User: An isoleucine on a target helix, ringed by binder side chains, marks this site. The target is a DUF721 domain-containing protein from Candidatus Amoebophilus, possibly just one domain, and the binder is a 67-residue, three-helix minibinder.

Target sequence: MYHREPTAINQLVKKLIEQSPHRHKLEEASIIDAWYRIMPTIVKRRTEQIYVRQNKVFVKLNSAPLRQELQNTKHQILKMLQPYVIDYTIVDILFTV

Starting design: SEDLRRLTDAIAERVEDRVLERERRRSGGPPSAAERASVRREARSFERFLESQGDRTRLVYAMILLQ

The predicted pose of the binder on its target:
């Protein structure tokens, strides 16, 4: 995954993101893109909604057995998603129906 | 895809221009050729980073950085 360098460009970009009212949209978009990149087709097909609140990822599924399976493996899923999110730490992921 | 490549180019160019303008104001004069080349290399690296992002993510970067 990318390592952010301490460059003038990277410093300005970080500042502009931090000052933007759209910062949370960037965090959410990055996680959604990562989810659809790394999850198996069967999981993606059952995914109804993804959103982020208070550094927690919420994933709504349309399959209760799948929800339980993913909840049981949530720590592995968090580790898989973290490299795709710049300057943002995901503290939890919650699966609902 | 070509629209997203153009968008990525525009974002990198805008950030490059902003860095060079900021340095001009700090130093009181135009940046040297070496400074411009360094910032351009940084901007191309950022462009490559953006190219590795998904469509949704790139659109949000545009929303933030092209304002």

How do they meet?

Expert: That isoleucine is the target's Ile9, which binder helices 1 and 2 surround. Helix 3 lies along the target's Leu16, His22, Leu26 and Asp33. All structures and binding effects here are computed estimates that no experiment has checked.

User: What does the first trial, Arg18Val/Ser52Tyr, do?

Expert: Predicted binding is essentially unchanged. On helix 1, valine rests against the target's Leu12 as arginine does. On helix 2, position 52 hydrogen-bonds to the target's Arg37 through its backbone, which tyrosine can do as well as serine. The starting sequence remains the working design.

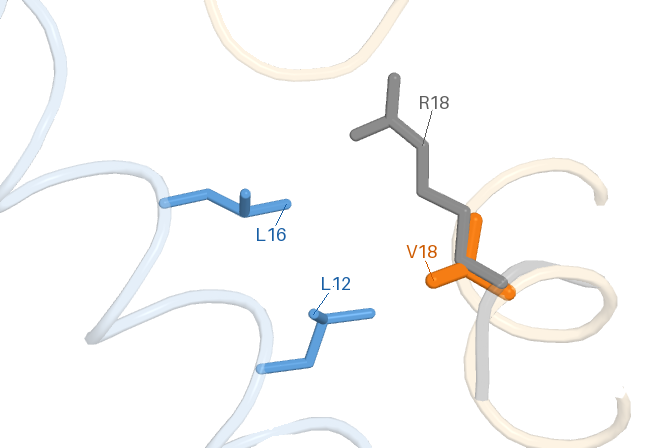
Close-up of Arg18Val near the target's Leu12 and Leu16, with the old side chain gray, the new one orange and target residues blue. Dashes in these pictures mark polar contacts in a single prediction; a bond that most other predictions lack is treated as absent in the text.

User: What about Arg48Tyr/Ser52Asp, both on helix 2?

Expert: The predicted effect is neutral, so neither is kept. Position 48 has no lasting contact with either side chain. Asp52 retains the backbone hydrogen bond and adds a salt bridge to the target's Arg37, without evident benefit. Exposed charge pairs often gain little, since water already satisfies both partners.

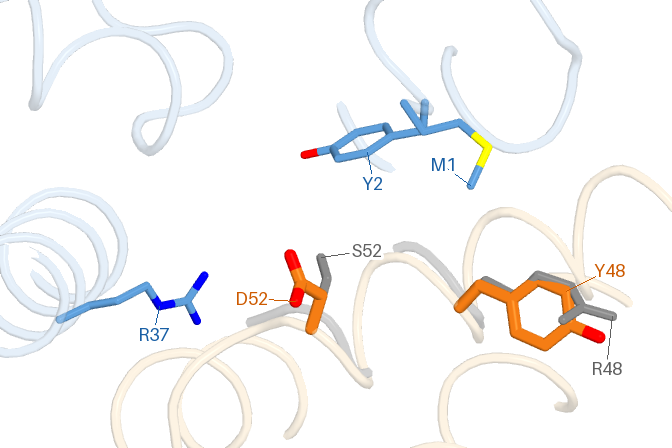
Ser52Asp and Arg48Tyr with the target's Met1, Tyr2 and Arg37.

User: How does Glu42Gln/Met63Glu fare?

Expert: It brings a predicted gain and becomes the working design. On helix 2, Gln42 drops glutamate's charge but still packs against the target's Thr7 and Ile9 and hydrogen-bonds to the backbone of Ala8 and Ile9. On helix 3, Met63 simply leans on the target's His22, whereas Glu63 also hydrogen-bonds to it and forms a salt bridge with Lys25. Either mutation could be responsible.

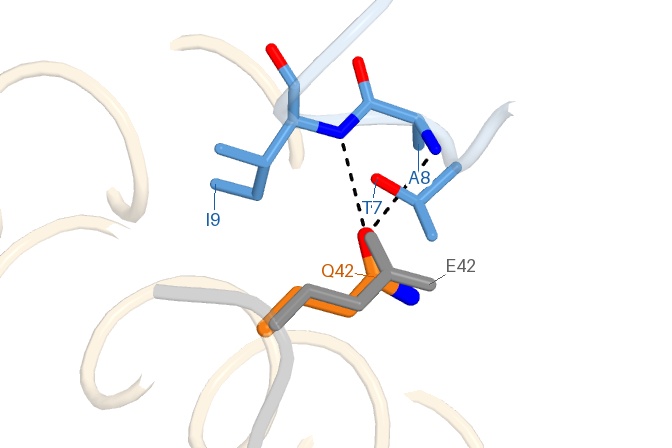
Glu42Gln beside the target's Thr7, Ala8 and Ile9.

User: And Tyr61Arg/Leu65Phe, on helix 3?

Expert: The predicted loss is large, and the pair is dropped. Arg61 still touches the target's Leu26 and gains a salt bridge to Asp87, while Phe65 reaches the target's Val13, Leu16 and Ile17. However, the binder's Arg56 and Glu63 lose their hydrogen bonds to the target's Asp33 and His22. Charge or extra bulk in this hydrophobic patch may unseat the helix.

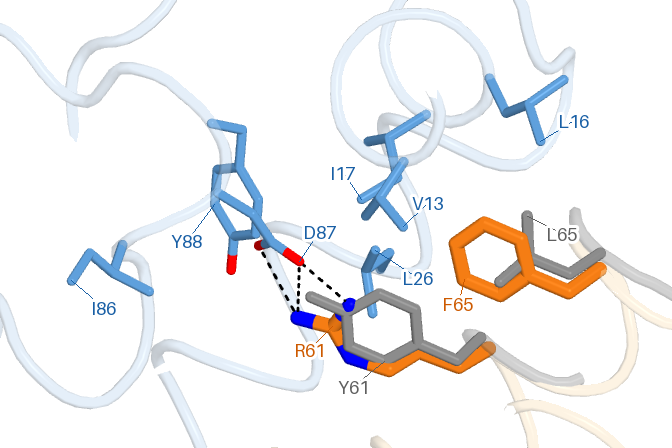
Tyr61Arg and Leu65Phe among the target's Val13, Leu16, Ile17, Leu26 and Asp87.

User: What happens with Ser45Asp/Asp55Pro?

Expert: The pair is predicted to stabilize the complex, and both join the working design. Asp45, on helix 2, grazes the target's Arg4, where serine has no regular contact. Position 55, at the start of helix 3, only brushes the target's Asp33 before and after, but the binder's Arg56 now packs against the target's Tyr36. Proline may stiffen the helix start, and it removes a negative charge near Asp33, though its share cannot be separated from Asp45's.

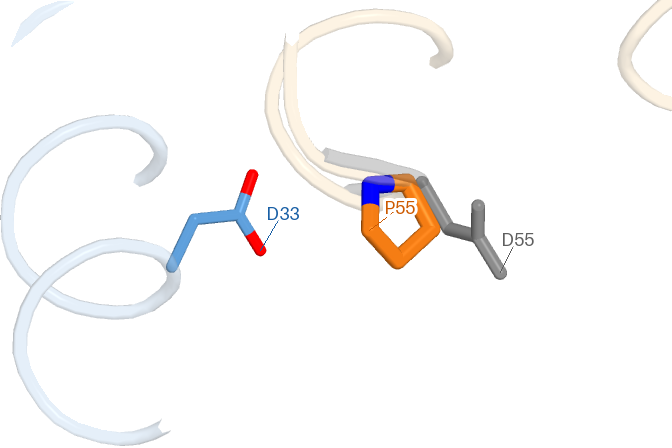
Asp55Pro next to the target's Asp33.

User: What does Arg56Glu/Ile64Val do to helix 3?

Expert: Predicted binding is weaker, so the working design stands. Arg56 lies across the target's Ala29, Ile32, Asp33 and Tyr36, with a salt bridge and a backbone hydrogen bond to Asp33. Glu56 holds none of these, plausibly because the two acids repel. The shorter Val64 keeps the target's Ile17 and Ser20 but loses His22, which may also count.

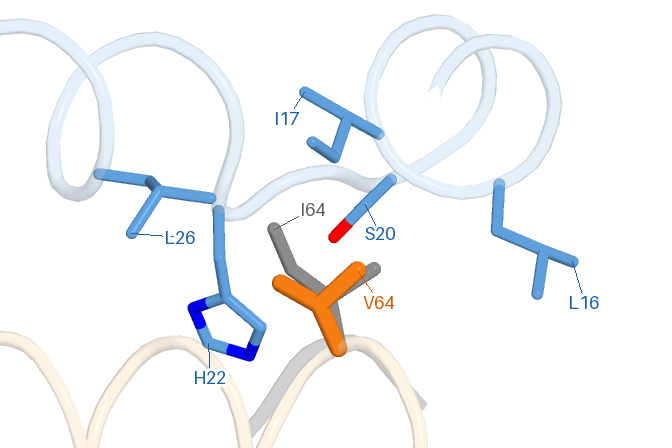
Ile64Val with the target's Leu16, Ile17, Ser20, His22 and Leu26.

User: How about Asp17Gly/Gln67Pro?

Expert: No gain or loss is predicted, and neither is adopted. Position 17 on helix 1 and position 67 at the chain's end make no sustained target contact, before or after.

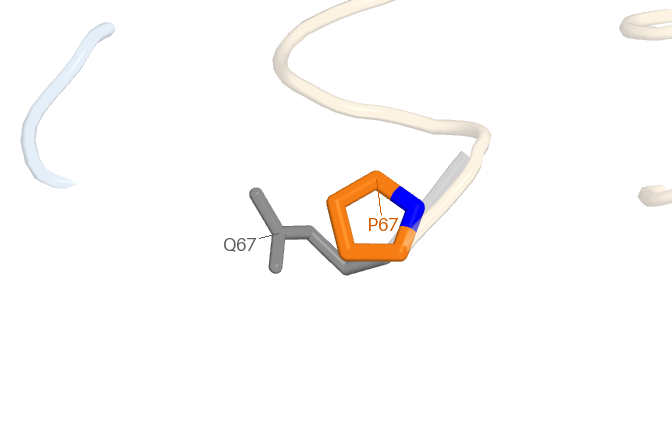
Gln67Pro, with no target residue near enough to show.

User: What is the result of Phe49Tyr/Arg56Asp?

Expert: The predicted effect is negative, and the pair is set aside. On helix 2, position 49 trades the target's Met1 for Tyr2. Asp56, like glutamate, gives up all of arginine's contacts, and the binder's Thr57 again loses its backbone hydrogen bond to the target's Asp33. The repetition suggests that an acid is unwelcome at 56, although neither is tried alone.

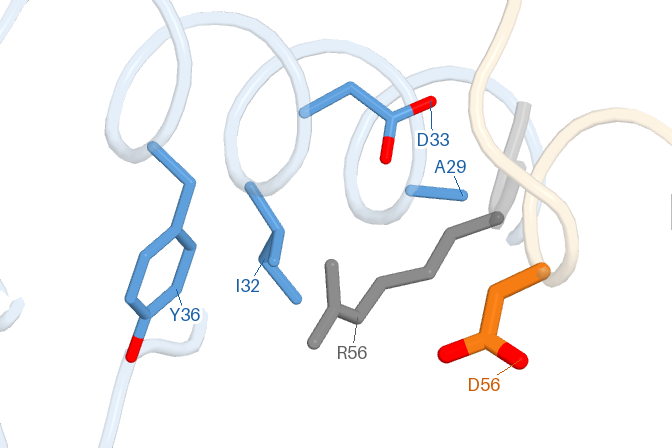
Arg56Asp with the target's Ala29, Ile32, Asp33 and Tyr36.

User: And Pro55Gly/Tyr61Trp?

Expert: This is predicted to destabilize the complex substantially, so it is not kept. Tryptophan extends tyrosine's contact with the target's Leu26 to Val13, Ile17 and Ile86. Yet Gly55 loses its light touch on the target's Asp33, and the binder's Arg56 loses its packing and backbone hydrogen bond there. A bulkier ring, a floppier helix start or both could shift helix 3.

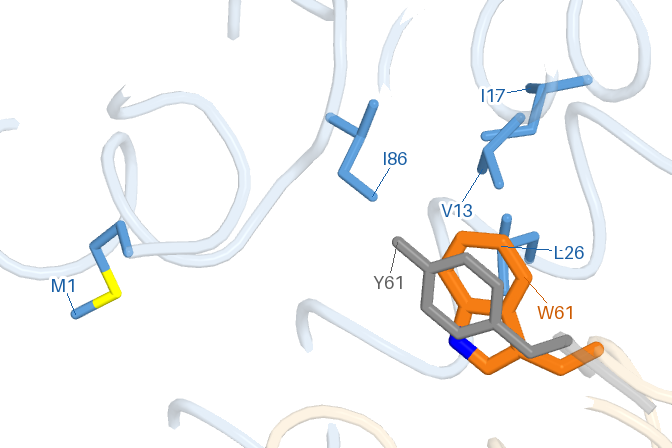
Tyr61Trp amid the target's Met1, Val13, Ile17, Leu26 and Ile86.

User: What comes of Ser27Gly/Ser38Glu?

Expert: Predicted binding stays level, as does the working design. These positions, on helices 1 and 2, have no persistent target contact in either form. The binder's Tyr61 picks up the target's Tyr2, to no apparent effect.

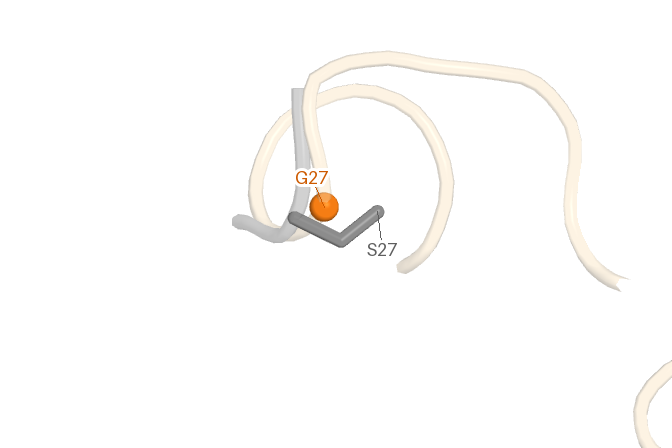
Ser27Gly, with no target residue within drawing range.

User: What about Val15Ile/Arg22Leu, on helix 1?

Expert: The predicted effect is negligible, and neither is retained. Ile15 keeps valine's contact with the target's Ile9 and exchanges Val13 for Leu12, one hydrophobic neighbor for another. Leu22 only skims the target's Leu12, much as arginine skims Ala8 and Leu12.

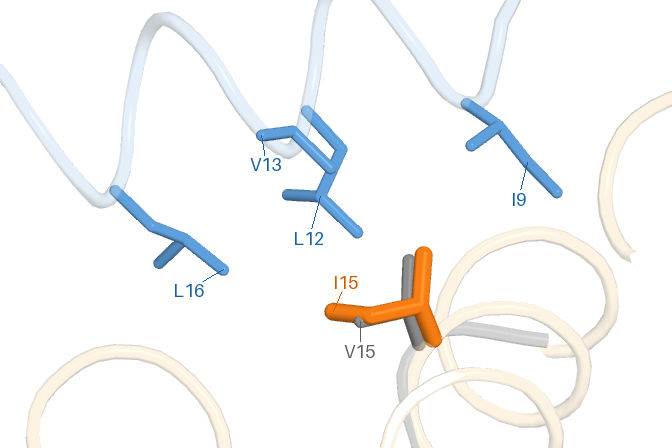
Val15Ile against the target's Ile9, Leu12, Val13 and Leu16.

User: And Val15Met/Val39Trp?

Expert: Predicted binding is about the same, so both valines stay. Met15 moves off the target's Ile9 to lie on Leu12, Val13 and Leu16. On helix 2, Val39 packs against the target's Ile9, while the much larger tryptophan merely grazes Ala8 and Ile9. Position 15 seems to accept several hydrophobic shapes.

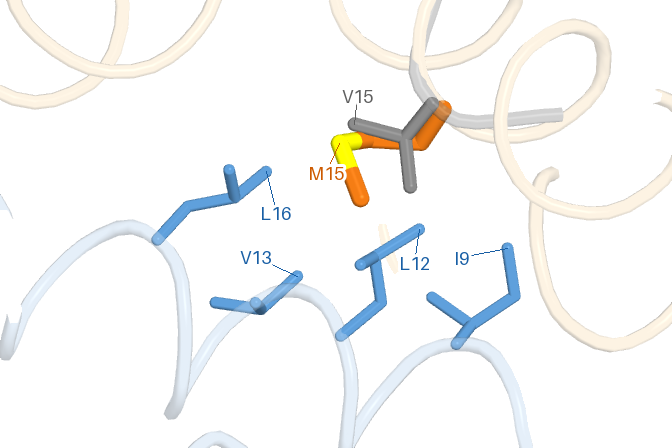
Val15Met with the target's Ile9, Leu12, Val13 and Leu16.

User: How does Gln42Lys/Phe46Val, on helix 2, turn out?

Expert: Predicted binding is much weaker, and the pair is rejected. Lys42 loses glutamine's packing and both hydrogen bonds to the target's Ala8 and Ile9 backbone; unlike glutamine or glutamate, its side chain cannot accept such bonds. Val46 no longer reaches the target's Ile9 and Val13 as phenylalanine does, and just brushes Asn10. Two grips on Ile9 vanish together, which probably explains the size of the loss.

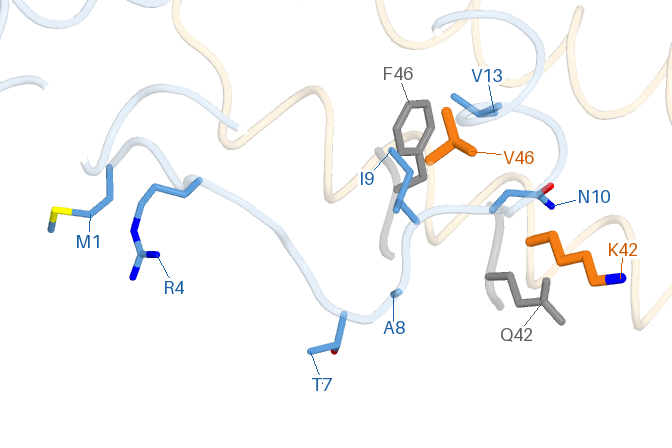
Gln42Lys and Phe46Val around the target's Thr7, Ala8, Ile9, Asn10 and Val13.

User: What does Phe46Tyr/Pro55Gln do?

Expert: It gives a predicted loss and is not carried forward. Tyr46 preserves the packing on the target's Ile9 and Val13 and adds Met1. Gln55 brushes the target's Asp33 as proline does, but the binder's Arg56 leaves the target's Tyr36. The cost could come from losing proline's rigidity or from placing a hydroxyl near hydrophobic residues.

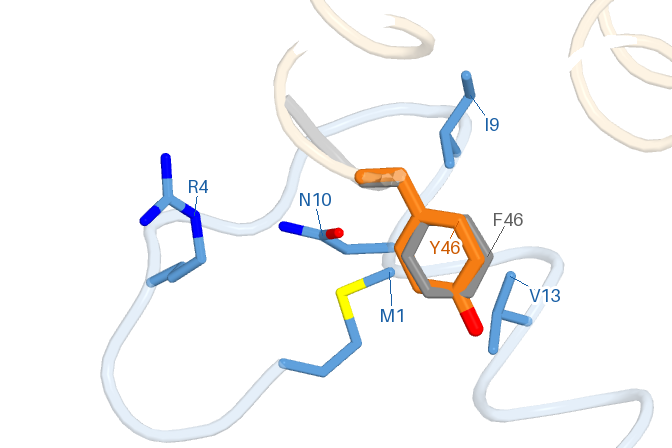
Phe46Tyr with the target's Met1, Arg4, Ile9, Asn10 and Val13.

User: And Ser32Thr/Pro55Ala?

Expert: The pair is predicted to destabilize the complex, so the working design holds. Loop position 32 makes no stable target contact either way. Ala55 still grazes the target's Asp33, and the binder's Arg56 again loses the target's Tyr36. With so mild a partner mutation, the likelier cause is the missing proline, presumably through backbone shape.

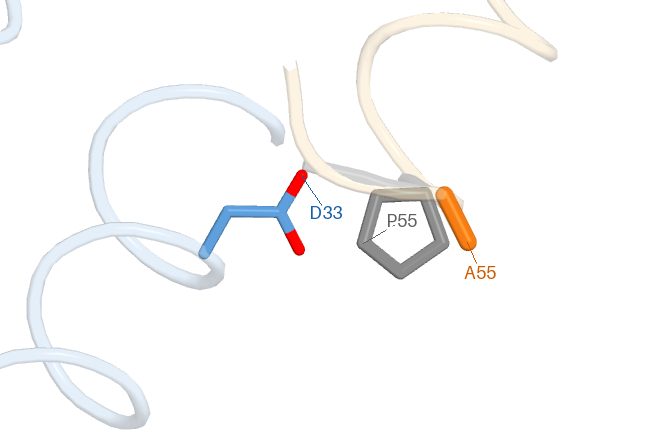
Pro55Ala beside the target's Asp33.

User: What about Phe49Met/Glu63Phe?

Expert: The predicted effect is close to nil, and neither is taken up. Met49 switches from the target's Met1 to Tyr2. Phe63 abandons glutamate's contacts with the target's His22 and Lys25, so those seem dispensable. The earlier predicted gain may therefore owe something to Gln42, though no variant isolates it.

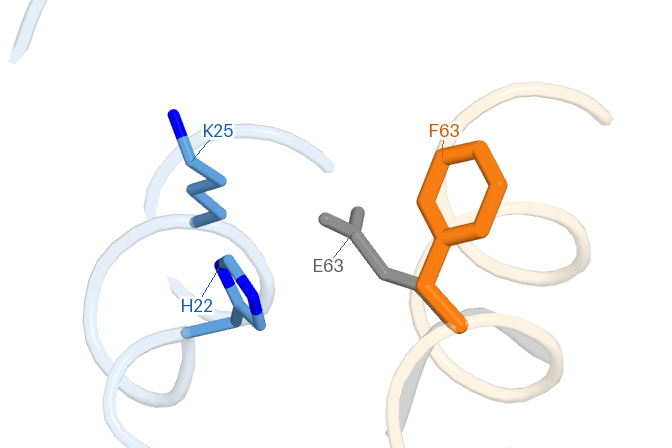
Glu63Phe near the target's His22 and Lys25.

User: How does Ala43Gly/Gly54Glu fare?

Expert: The predicted effect is negative, and both are discarded. Position 43 only skims the target's Ile9 either way, though glycine may loosen helix 2. In the loop before helix 3, Gly54 lightly touches the target's Asp33 and Arg37. Glu54 presses against Asp33, and the binder's Arg56 loses its packing on the target's Ile32 and Asp33 and its backbone hydrogen bond. Crowding and like charges may both contribute.

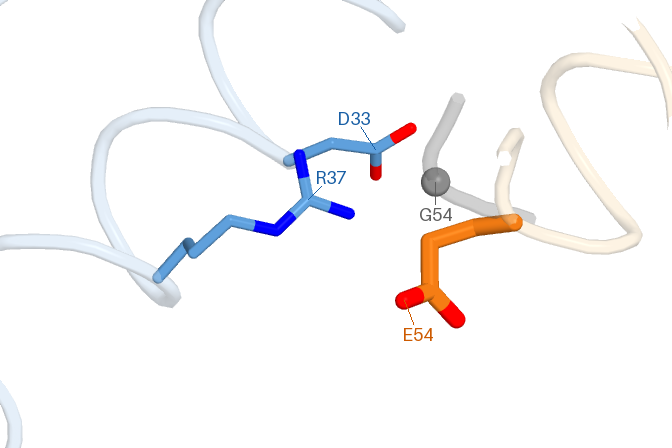
Gly54Glu with the target's Asp33 and Arg37.

User: And Arg56Val/Glu63Tyr?

Expert: Predicted binding hardly moves, so the working design is unchanged. Val56 gives up the salt bridge and the target's Ile32 and Tyr36, but keeps packing on Ala29 and Asp33 and the backbone hydrogen bond. Tyr63 rests on the target's His22 without glutamate's polar bonds. Since valine is tolerated where both acids accompany losses, staying seated by Asp33 seems to matter more than positive charge.

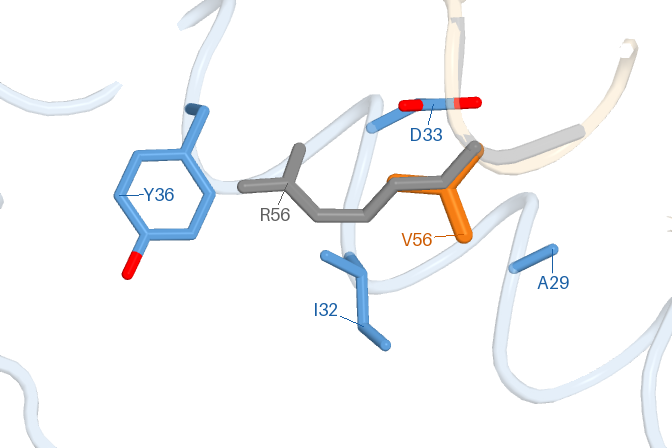
Arg56Val with the target's Ala29, Ile32, Asp33 and Tyr36.

User: Which design is best overall?

Expert: The one carrying Glu42Gln/Ser45Asp/Asp55Pro/Met63Glu, which shows a large predicted gain over the start and a confidently modeled interface.

Final design: SEDLRRLTDAIAERVEDRVLERERRRSGGPPSAAERASVRRQARDFERFLESQGPRTRLVYAEILLQ

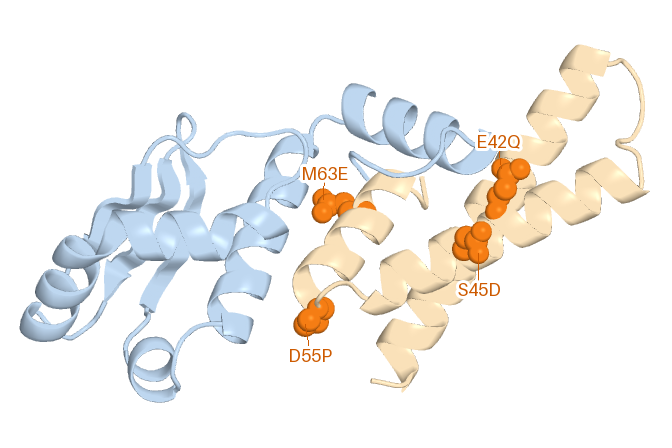
The whole final complex, with the target pale blue, the binder pale orange and side chains that differ from the start as orange spheres.

User: What does this target want from a binder?

Expert: Around the target's Ile9, Leu12 and Val13, the predictions favor hydrophobic side chains at binder positions 15, 19 and 39, phenylalanine at 46, and a hydrogen-bond acceptor such as glutamine at 42. Along the target's Leu16, Ile17 and Leu26, they favor keeping the binder's Val60, Tyr61, Ile64 and Leu65. Beside the target's Asp33, they favor Gly54, Pro55, arginine or valine at 56, and the hydrogen-bonding Thr57. Positions 18, 52 and 63 appear permissive.

The predictions argue against acids at 54 or 56, replacing Pro55, arginine or tryptophan at 61, and lysine at 42 together with a small residue at 46. All of this is inferred from paired mutations, and throughout them keeping the helices seated appears to count for more than adding contacts.